Mutating a helical minibinder against a Chryseobacterium GLPGLI protein

A phenylalanine lies in a loop of the target, a GLPGLI family protein from Chryseobacterium, with a proline on one side and an aspartate on the other. The loop thus offers greasy surface right beside a negative charge. All structures and binding outcomes described here came from computation, and none was measured.

Target sequence, possibly a single domain: MKKILYSFLLFSSVTLFAQQKNPAVKFAVADNAIGTVELFNTTTIKNLMQVSKVYNNPASFPQSLQKYSSVFTKGITEYKFKNGQNPFDKMALSEINVQYNIPADNPVFIEGYEFTDTSALIYPQIRKKMEVKDYNGKKTLFIYTTE

Starting binder, 71 residues: QPFSREVLIELIRIHLEDFRYAQRYAREHFRDYRRRGGHDDDYDRQRELYRRYFRRRRRRILQLILMLQQQ

Each mutant was made from the working design, the best binder up to that point, and was compared with it. Mutations always refer to the binder.

The first mutant carried E6D and L11R in helix 1. The starting binder had no reliable placement on the target, so neither old residue had known contacts. Binding-wise, the variant was predicted to be impaired, and it was dropped. Its placement was also uncertain, leaving no contacts to explain the result.

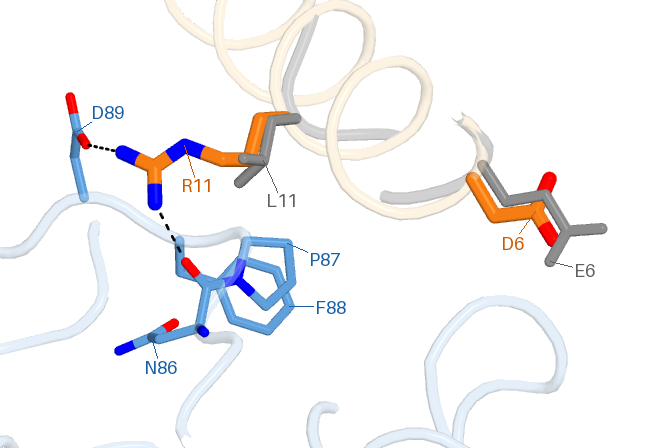
L11R and E6D near target Pro87, Phe88 and Asp89, with the old binder laid onto the new pose, old side chains gray, new ones orange and target residues blue. Throughout, dashed lines are the polar contacts of just the one model drawn; some don't hold up in repeat predictions, and the text doesn't count them.

Y21F in helix 1 came with L49I in helix 2, again at positions with no known contacts. Edited this way, the binder was predicted to bind far more strongly, and it became the working design. It now had a defined position, with Phe21 lying against the target's Arg127, Lys128, Lys129 and Met130, and Ile49 against the target's Val98 and Gln99. Arginine and lysine have long hydrocarbon stems, which may suit a ring without a polar hydroxyl, although either mutation could have driven the gain.

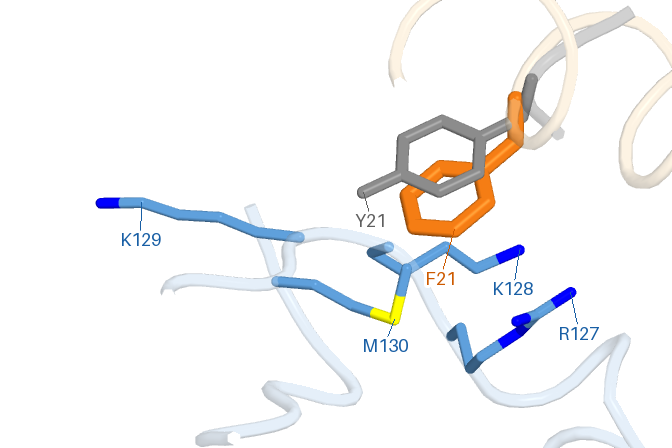
Y21F beside target Arg127, Lys128, Lys129 and Met130.

Next came V7T and I49W. Val7, in helix 1, touched the target's Leu48, and Ile49 touched its Val98 and Gln99. In the prediction, the working design remained the better binder. Both replacements kept those partners and Trp49 also reached target Glu95, but helix 1 lost contacts with target Ile45 and Gln125. The bulky indole may have levered the binder away, or threonine's hydroxyl may have suited a leucine neighbor poorly.

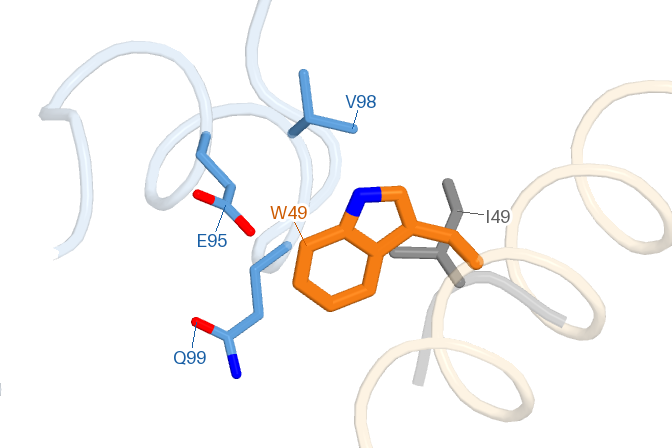
I49W beside target Glu95, Val98 and Gln99.

F3V was paired with I49F. Phe3, in the binder's opening loop, rested on target Leu48 and Pro87, while Ile49 met target Val98 and Gln99. Predicted binding was severely impaired, and the mutant was discarded. It had no dependable placement. Valine may have been too short to bridge Phe3's partners, and a ring may have been too large at position 49.

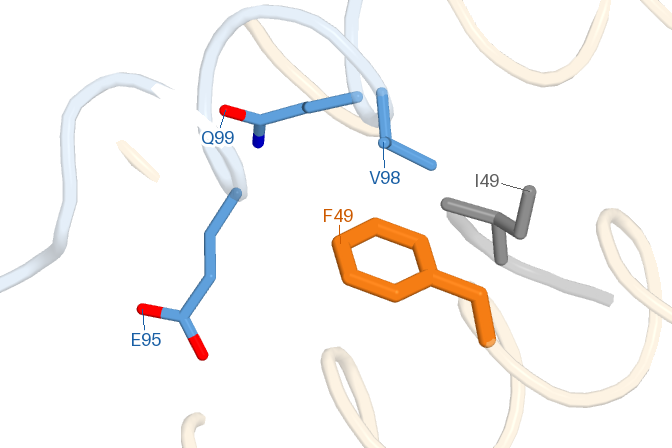
I49F near target Glu95, Val98 and Gln99.

D18T and Q46P affected both helices. Asp18 formed a salt bridge with target Arg127 and touched target Pro124 and Gln125. Gln46 hydrogen-bonded to the target backbone at Val98 and lay against Asn101. With these mutations, the binder was expected to bind less strongly, so neither was kept. The salt bridge and hydrogen bond vanished, although the packing survived and binder Tyr50 reached target Tyr100. Either loss could have mattered, and proline also tends to disrupt helices.

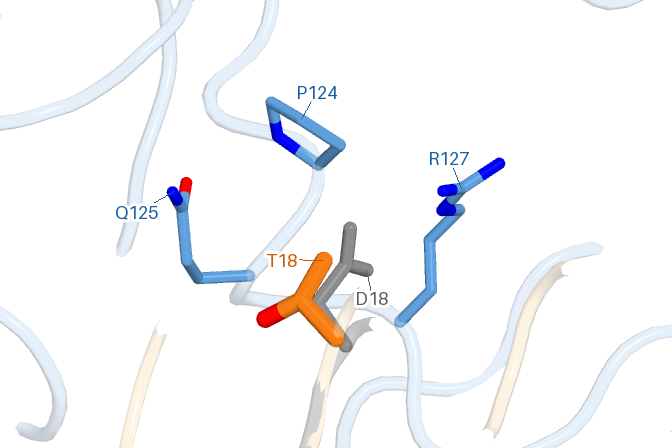
D18T beside target Pro124, Gln125 and Arg127.

D18Q was then combined with I49W, replacing the partner of target Arg127 and the residue against target Val98 and Gln99. The working design was predicted to be much the better binder. Gln18 offered Arg127 a neutral hydrogen bond in place of the salt bridge, Trp49 again reached target Glu95, and helix 1 lost contacts with target Ile45 and Phe88. I49W had fared less badly alongside V7T, which suggested that D18Q was the costlier companion.

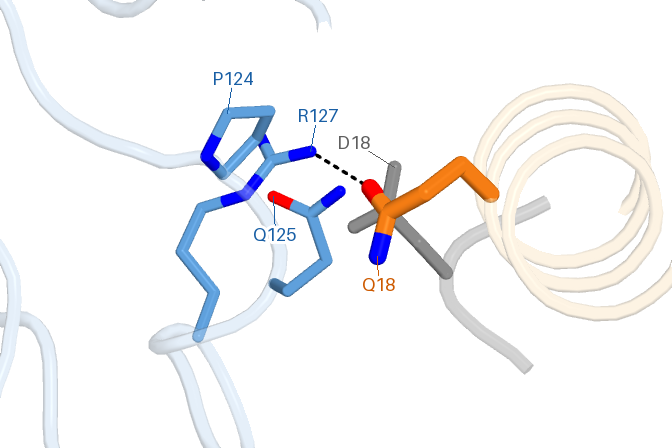
D18Q beside target Pro124, Gln125 and Arg127.

Another mutant joined E6Q to I49Y. Glu6, in helix 1, touched target Thr44, and Ile49 still sat on target Val98 and Gln99. In binding terms, the variant was computed to be greatly impaired and was set aside. Gln6 made no lasting contact. Tyr49 hydrogen-bonded to the target backbone at Glu95 but left Val98, and helix 1 lost contacts with target Gln125 and Tyr100. Every aromatic tried at position 49 had accompanied a loss, suggesting limited room there.

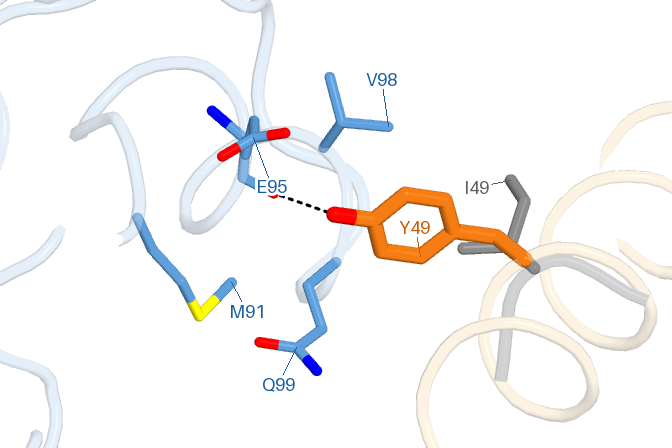
I49Y near target Met91, Glu95, Val98 and Gln99.

Q1N and R45T followed. Gln1, at the binder's tip, only grazed target Gln85, while Arg45 in helix 2 hydrogen-bonded to target Asn101. The edited binder was predicted to bind less strongly and was not retained. Neither new residue held a contact, and binder His29 parted from target Tyr100. The missing hydrogen bond might have contributed, but threonine's weak preference for helices was another possible cause.

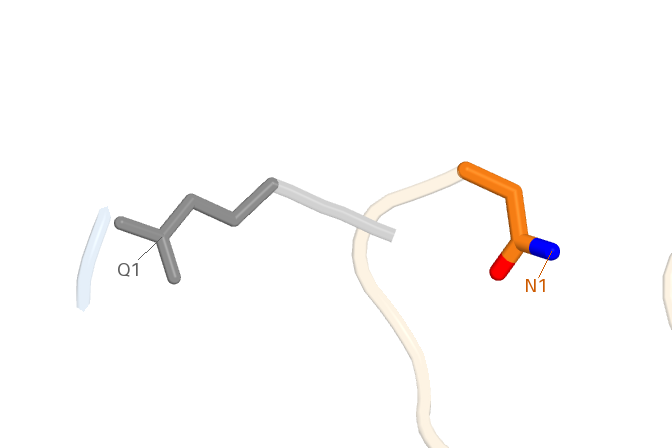
Q1N, with the old binder laid onto the new pose and no target residue close enough to draw.

F21Q came with R56H. Phe21 covered the target from Arg127 to Met130, and Arg56 in helix 2 formed a salt bridge with target Glu95. The working design kept a wide lead in predicted binding. The mutant could not be placed reliably, plausibly because it gave up a broad nonpolar contact and a charge pair at once.

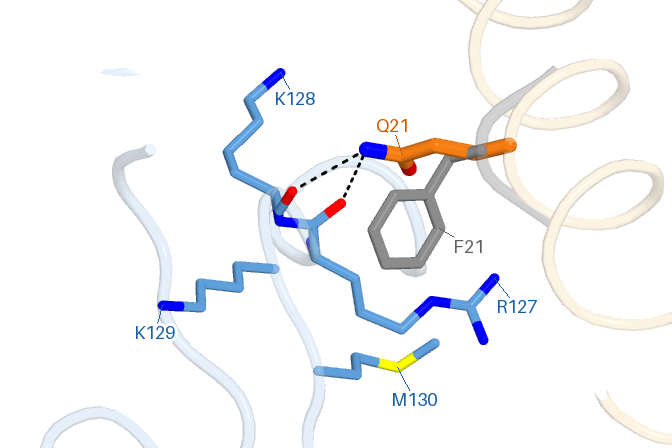
F21Q near target Arg127, Lys128, Lys129 and Met130.

F3R and I14Q replaced Phe3, which lay on target Leu48 and Pro87, and Ile14 of helix 1, which nestled among target Ile45, Phe88 and Gln125. Binding-wise, the modelled variant was badly impaired and went no further. No trustworthy placement emerged. Both mutations put polar groups against largely greasy surface, where shedding water would probably have cost more than it returned.

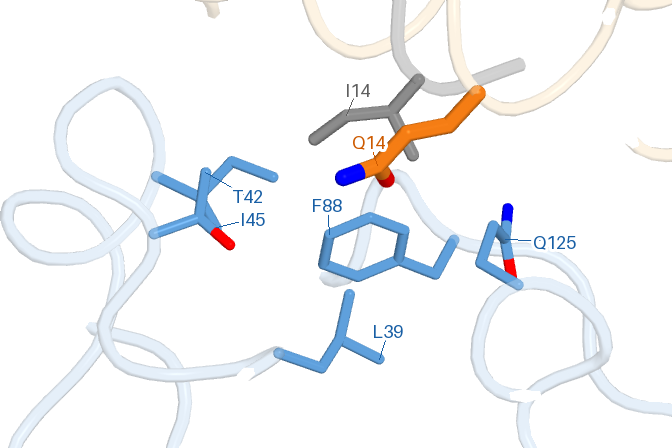
I14Q near target Leu39, Ile45, Phe88 and Gln125.

Y25E was tried with L64F. Tyr25 in helix 1 touched target Tyr100 and Met130 and hydrogen-bonded to the latter's backbone. Leu64 in helix 2 had no regular partner. So edited, the binder was predicted to bind more strongly, and it became the working design. Glu25 kept both neighbors and hydrogen-bonded to Tyr100 instead, while Phe64 reached target Pro87. Aromatic rings often sit well against proline, but the two contributions could not be separated.

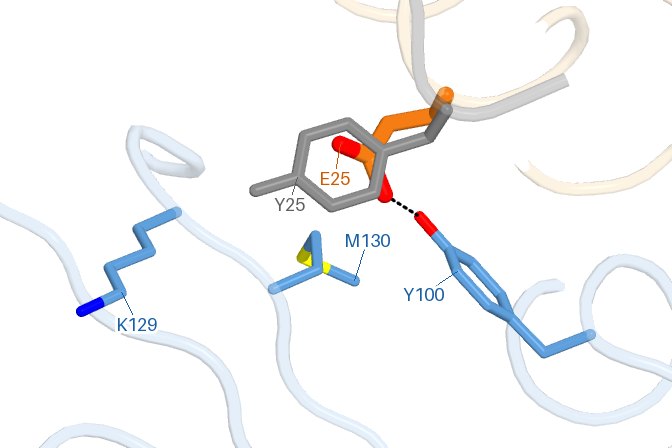
Y25E beside target Tyr100, Lys129 and Met130.

L11R was then paired with E25Q. Leu11 touched target Ile45, Pro87 and Phe88, while Glu25 hydrogen-bonded to target Tyr100 and touched Met130. The mutant roughly matched the working design in predicted binding and did not replace it. The binder shifted: Arg11 kept Pro87 and Phe88, Gln25 moved to target Gln99, and helix 1 traded contacts at target Thr44, Ile45 and Leu48 for others at Asp89, Gln99 and Tyr100. These gains may have offset the losses.

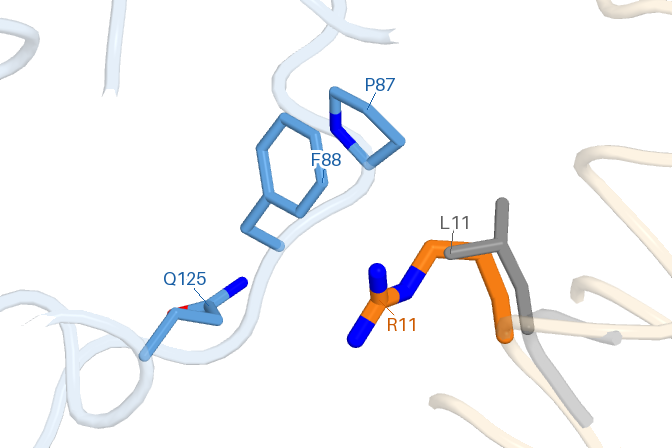
L11R near target Pro87, Phe88 and Gln125, with the old binder laid onto the new pose.

Next were F21W and R45N. Phe21 rested on target Arg127, Lys128 and Met130, and Arg45 hydrogen-bonded to target Asn101. Predicted binding was essentially unchanged, and the working design stood. Trp21 kept the same partners and added a hydrogen bond to the backbone of Lys128, while Asn45 made no stable contact. Position 21 apparently had room for a larger ring, and the bond to Asn101 seemed dispensable, at least in this pairing.

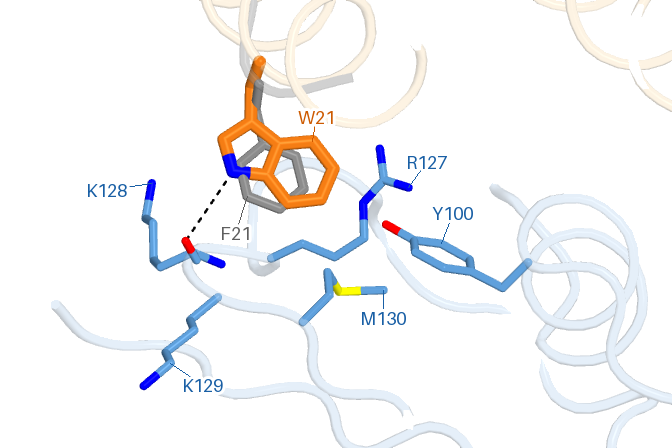
F21W near target Tyr100 and Arg127 through Met130.

H15Y and Y50H exchanged ring types between the helices. His15 hydrogen-bonded to the target backbone at Pro87, and Tyr50 did so at Gln99, which it also lay against. With both mutations, the binder was expected to bind more strongly, and they were carried forward. Tyr15 bonded to the target backbone at both Pro87 and Asp89 and leaned on Phe88. His50 kept the old contacts and added target Tyr100. Binder Arg56 also paired with target Asp89, and Ile14 reached target Leu39, though Glu25 lost its hydrogen bond. A fuller grip on the Phe88 loop was a likely, but not isolated, cause.

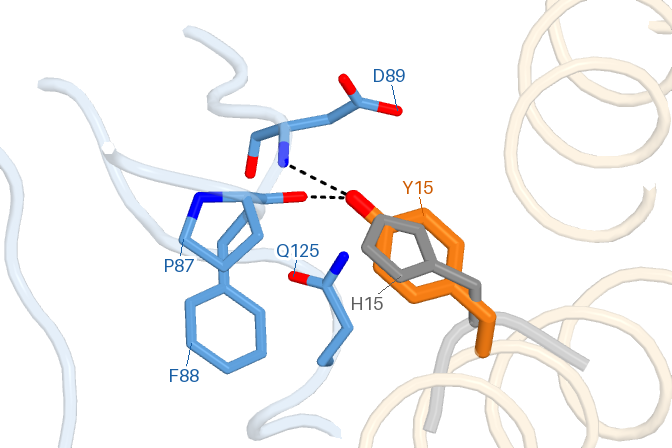
H15Y beside target Pro87, Phe88, Asp89 and Gln125.

Y33L accompanied R57K. Tyr33 in helix 1 only brushed target Asn101, whereas Arg57 in helix 2 lay against target Asp89 in a salt bridge. The working design was predicted to be about evenly matched, and it stayed. Leu33 remained peripheral and Lys57 kept the salt bridge, suggesting that either positive side chain could serve. Binder Arg36 drew near the like-charged target Lys139 without an evident net penalty.

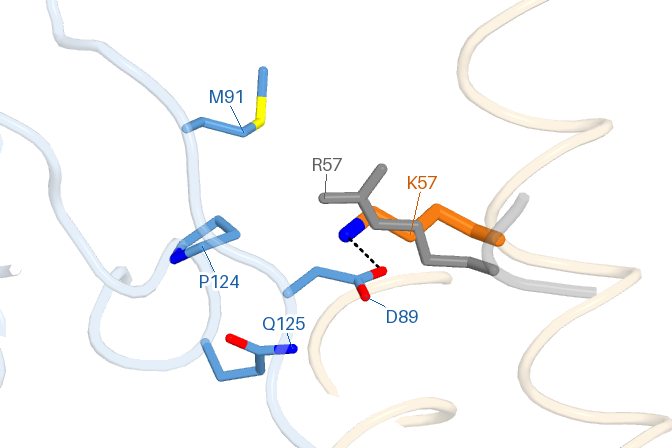
R57K near target Asp89, Met91, Pro124 and Gln125.

F3Y and M67E altered opposite ends of the binder. Phe3 touched target Leu48 and Pro87, and Met67 had no consistent contact. As a binder, the variant was computed to be about the same, and it was not adopted. Tyr3 kept both partners and hydrogen-bonded to the target backbone at Gln85, Glu67 stayed unengaged, and binder Phe64 left Pro87. Keeping a ring at position 3 probably preserved what mattered there.

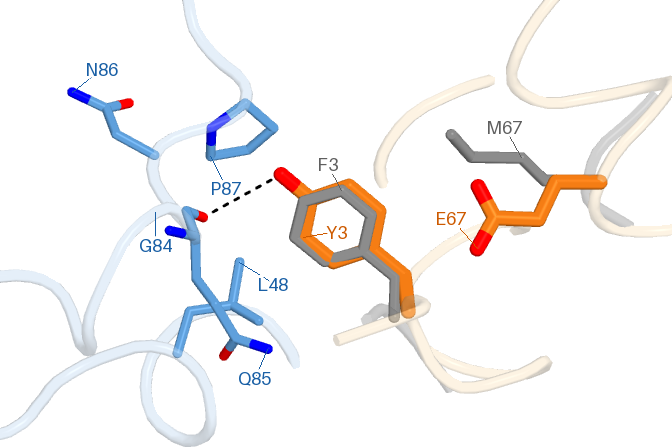
F3Y and M67E, with target Leu48, Gln85, Asn86 and Pro87.

F3L came with L11W. Phe3 spanned target Leu48 and Pro87, and Leu11 touched target Ile45, Pro87 and Phe88. The edited binder was predicted to bind less strongly, so both mutations were dropped. Leu3 reached only Leu48. Trp11 swapped Ile45 for Leu48, and binder Ile14 also lost Ile45. Shrinking one side chain while enlarging another seemed to spoil the fit, even though both stayed hydrophobic.

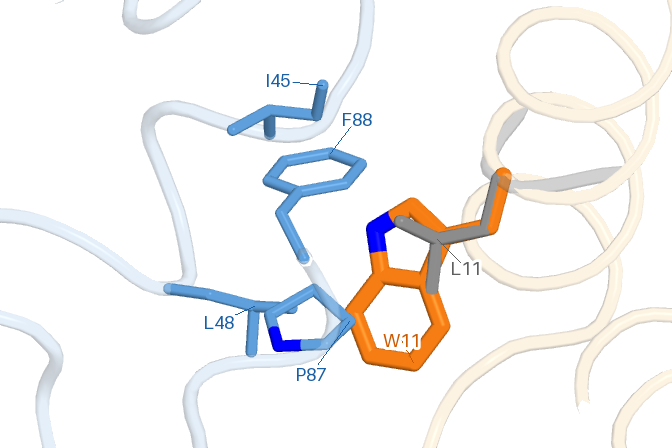
L11W beside target Ile45, Leu48, Pro87 and Phe88.

D18V was combined with Y53M. Asp18 touched target Gln125 and formed its salt bridge with target Arg127. Tyr53 in helix 2 hydrogen-bonded to the same arginine and rested on target Met91. The working design remained by far the better predicted binder. Val18 touched target Pro124 and Gln125, but Met53 barely reached the target, and several packing contacts elsewhere disappeared. Arg127 lost both polar partners and now had binder Arg57 nearby, probably leaving its charge uncompensated and exposed to repulsion.

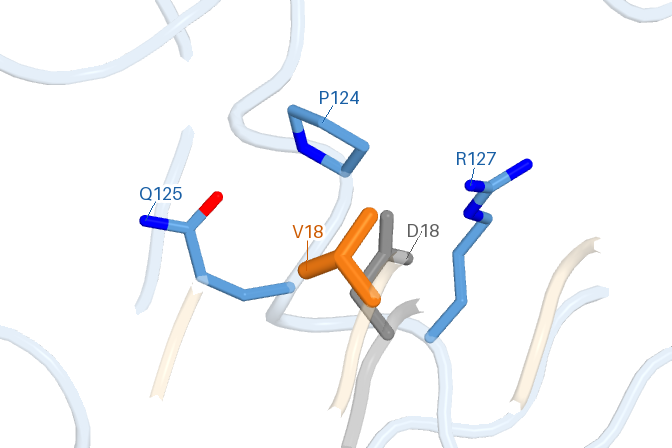
D18V beside target Pro124, Gln125 and Arg127.

V7R was paired with R60Q. Val7 touched target Leu48, while Arg60 in helix 2 formed a salt bridge with target Asp89 and hydrogen-bonded to the backbone of Pro87. Binding-wise, the variant was predicted to be impaired and was rejected. Arg7 kept Leu48 and bonded to the target backbone at Thr44, but Gln60 only skimmed Asp89, and helix 1 lost contacts with target Leu39 and Ile45. New polar contacts at target Glu95 and Asn101 apparently did not make up for the losses.

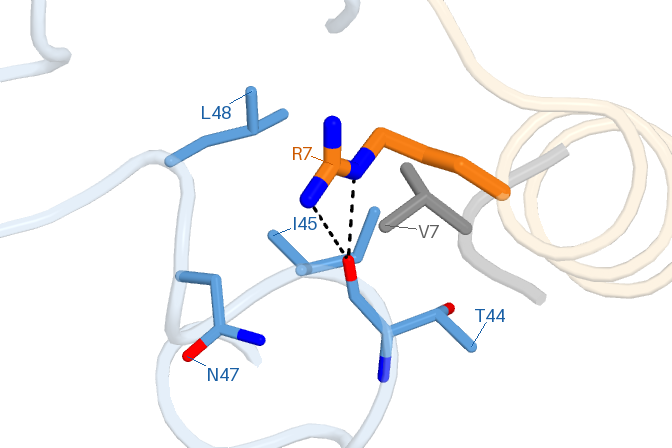
V7R beside target Thr44, Ile45, Asn47 and Leu48.

The best design overall carried H15Y, Y21F, Y25E, L49I, Y50H and L64F. It was predicted to bind far better than the starting binder, with a confidently modelled interface.

Final binder: QPFSREVLIELIRIYLEDFRFAQREAREHFRDYRRRGGHDDDYDRQREIHRRYFRRRRRRILQFILMLQQQ

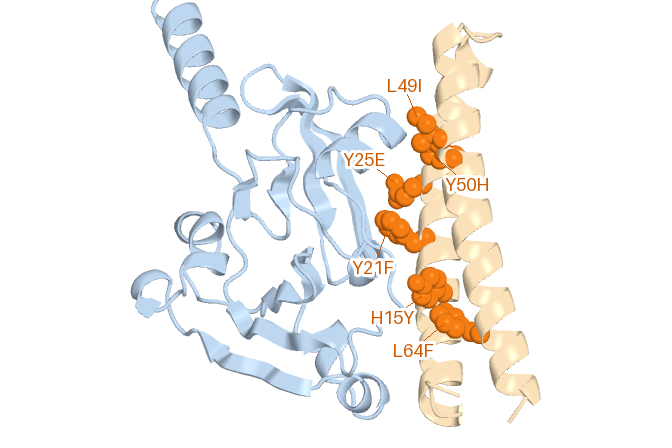
The final complex, with the target pale blue, the binder pale orange and side chains that differ from the start as orange spheres.

Because mutations came in pairs, the preferences at single positions remained inferences. The predictions favored nonpolar cover for the target's Leu39, Ile45, Leu48, Pro87 and Phe88, supplied by a ring at binder position 3 and by Val7, Leu11 and Ile14. They also favored phenylalanine or tryptophan at position 21 against the target's Arg127 to Met130, and a compact isoleucine at position 49 beside target Gln99.

Around this packing, the predictions favored matched polar partners: binder Asp18 and Tyr53 for target Arg127, positive side chains at positions 56, 57 and 60 for target Asp89, and binder Tyr15, Gln46 and His50 for the target's backbone. The changes to avoid, by the same predictions, were aromatics at position 49, a neutral residue at 18, loss of the ring at 3 or 21, a polar residue at 14 and proline at 46. An added hydrogen bond was seldom enough when packing or a salt bridge was lost alongside it.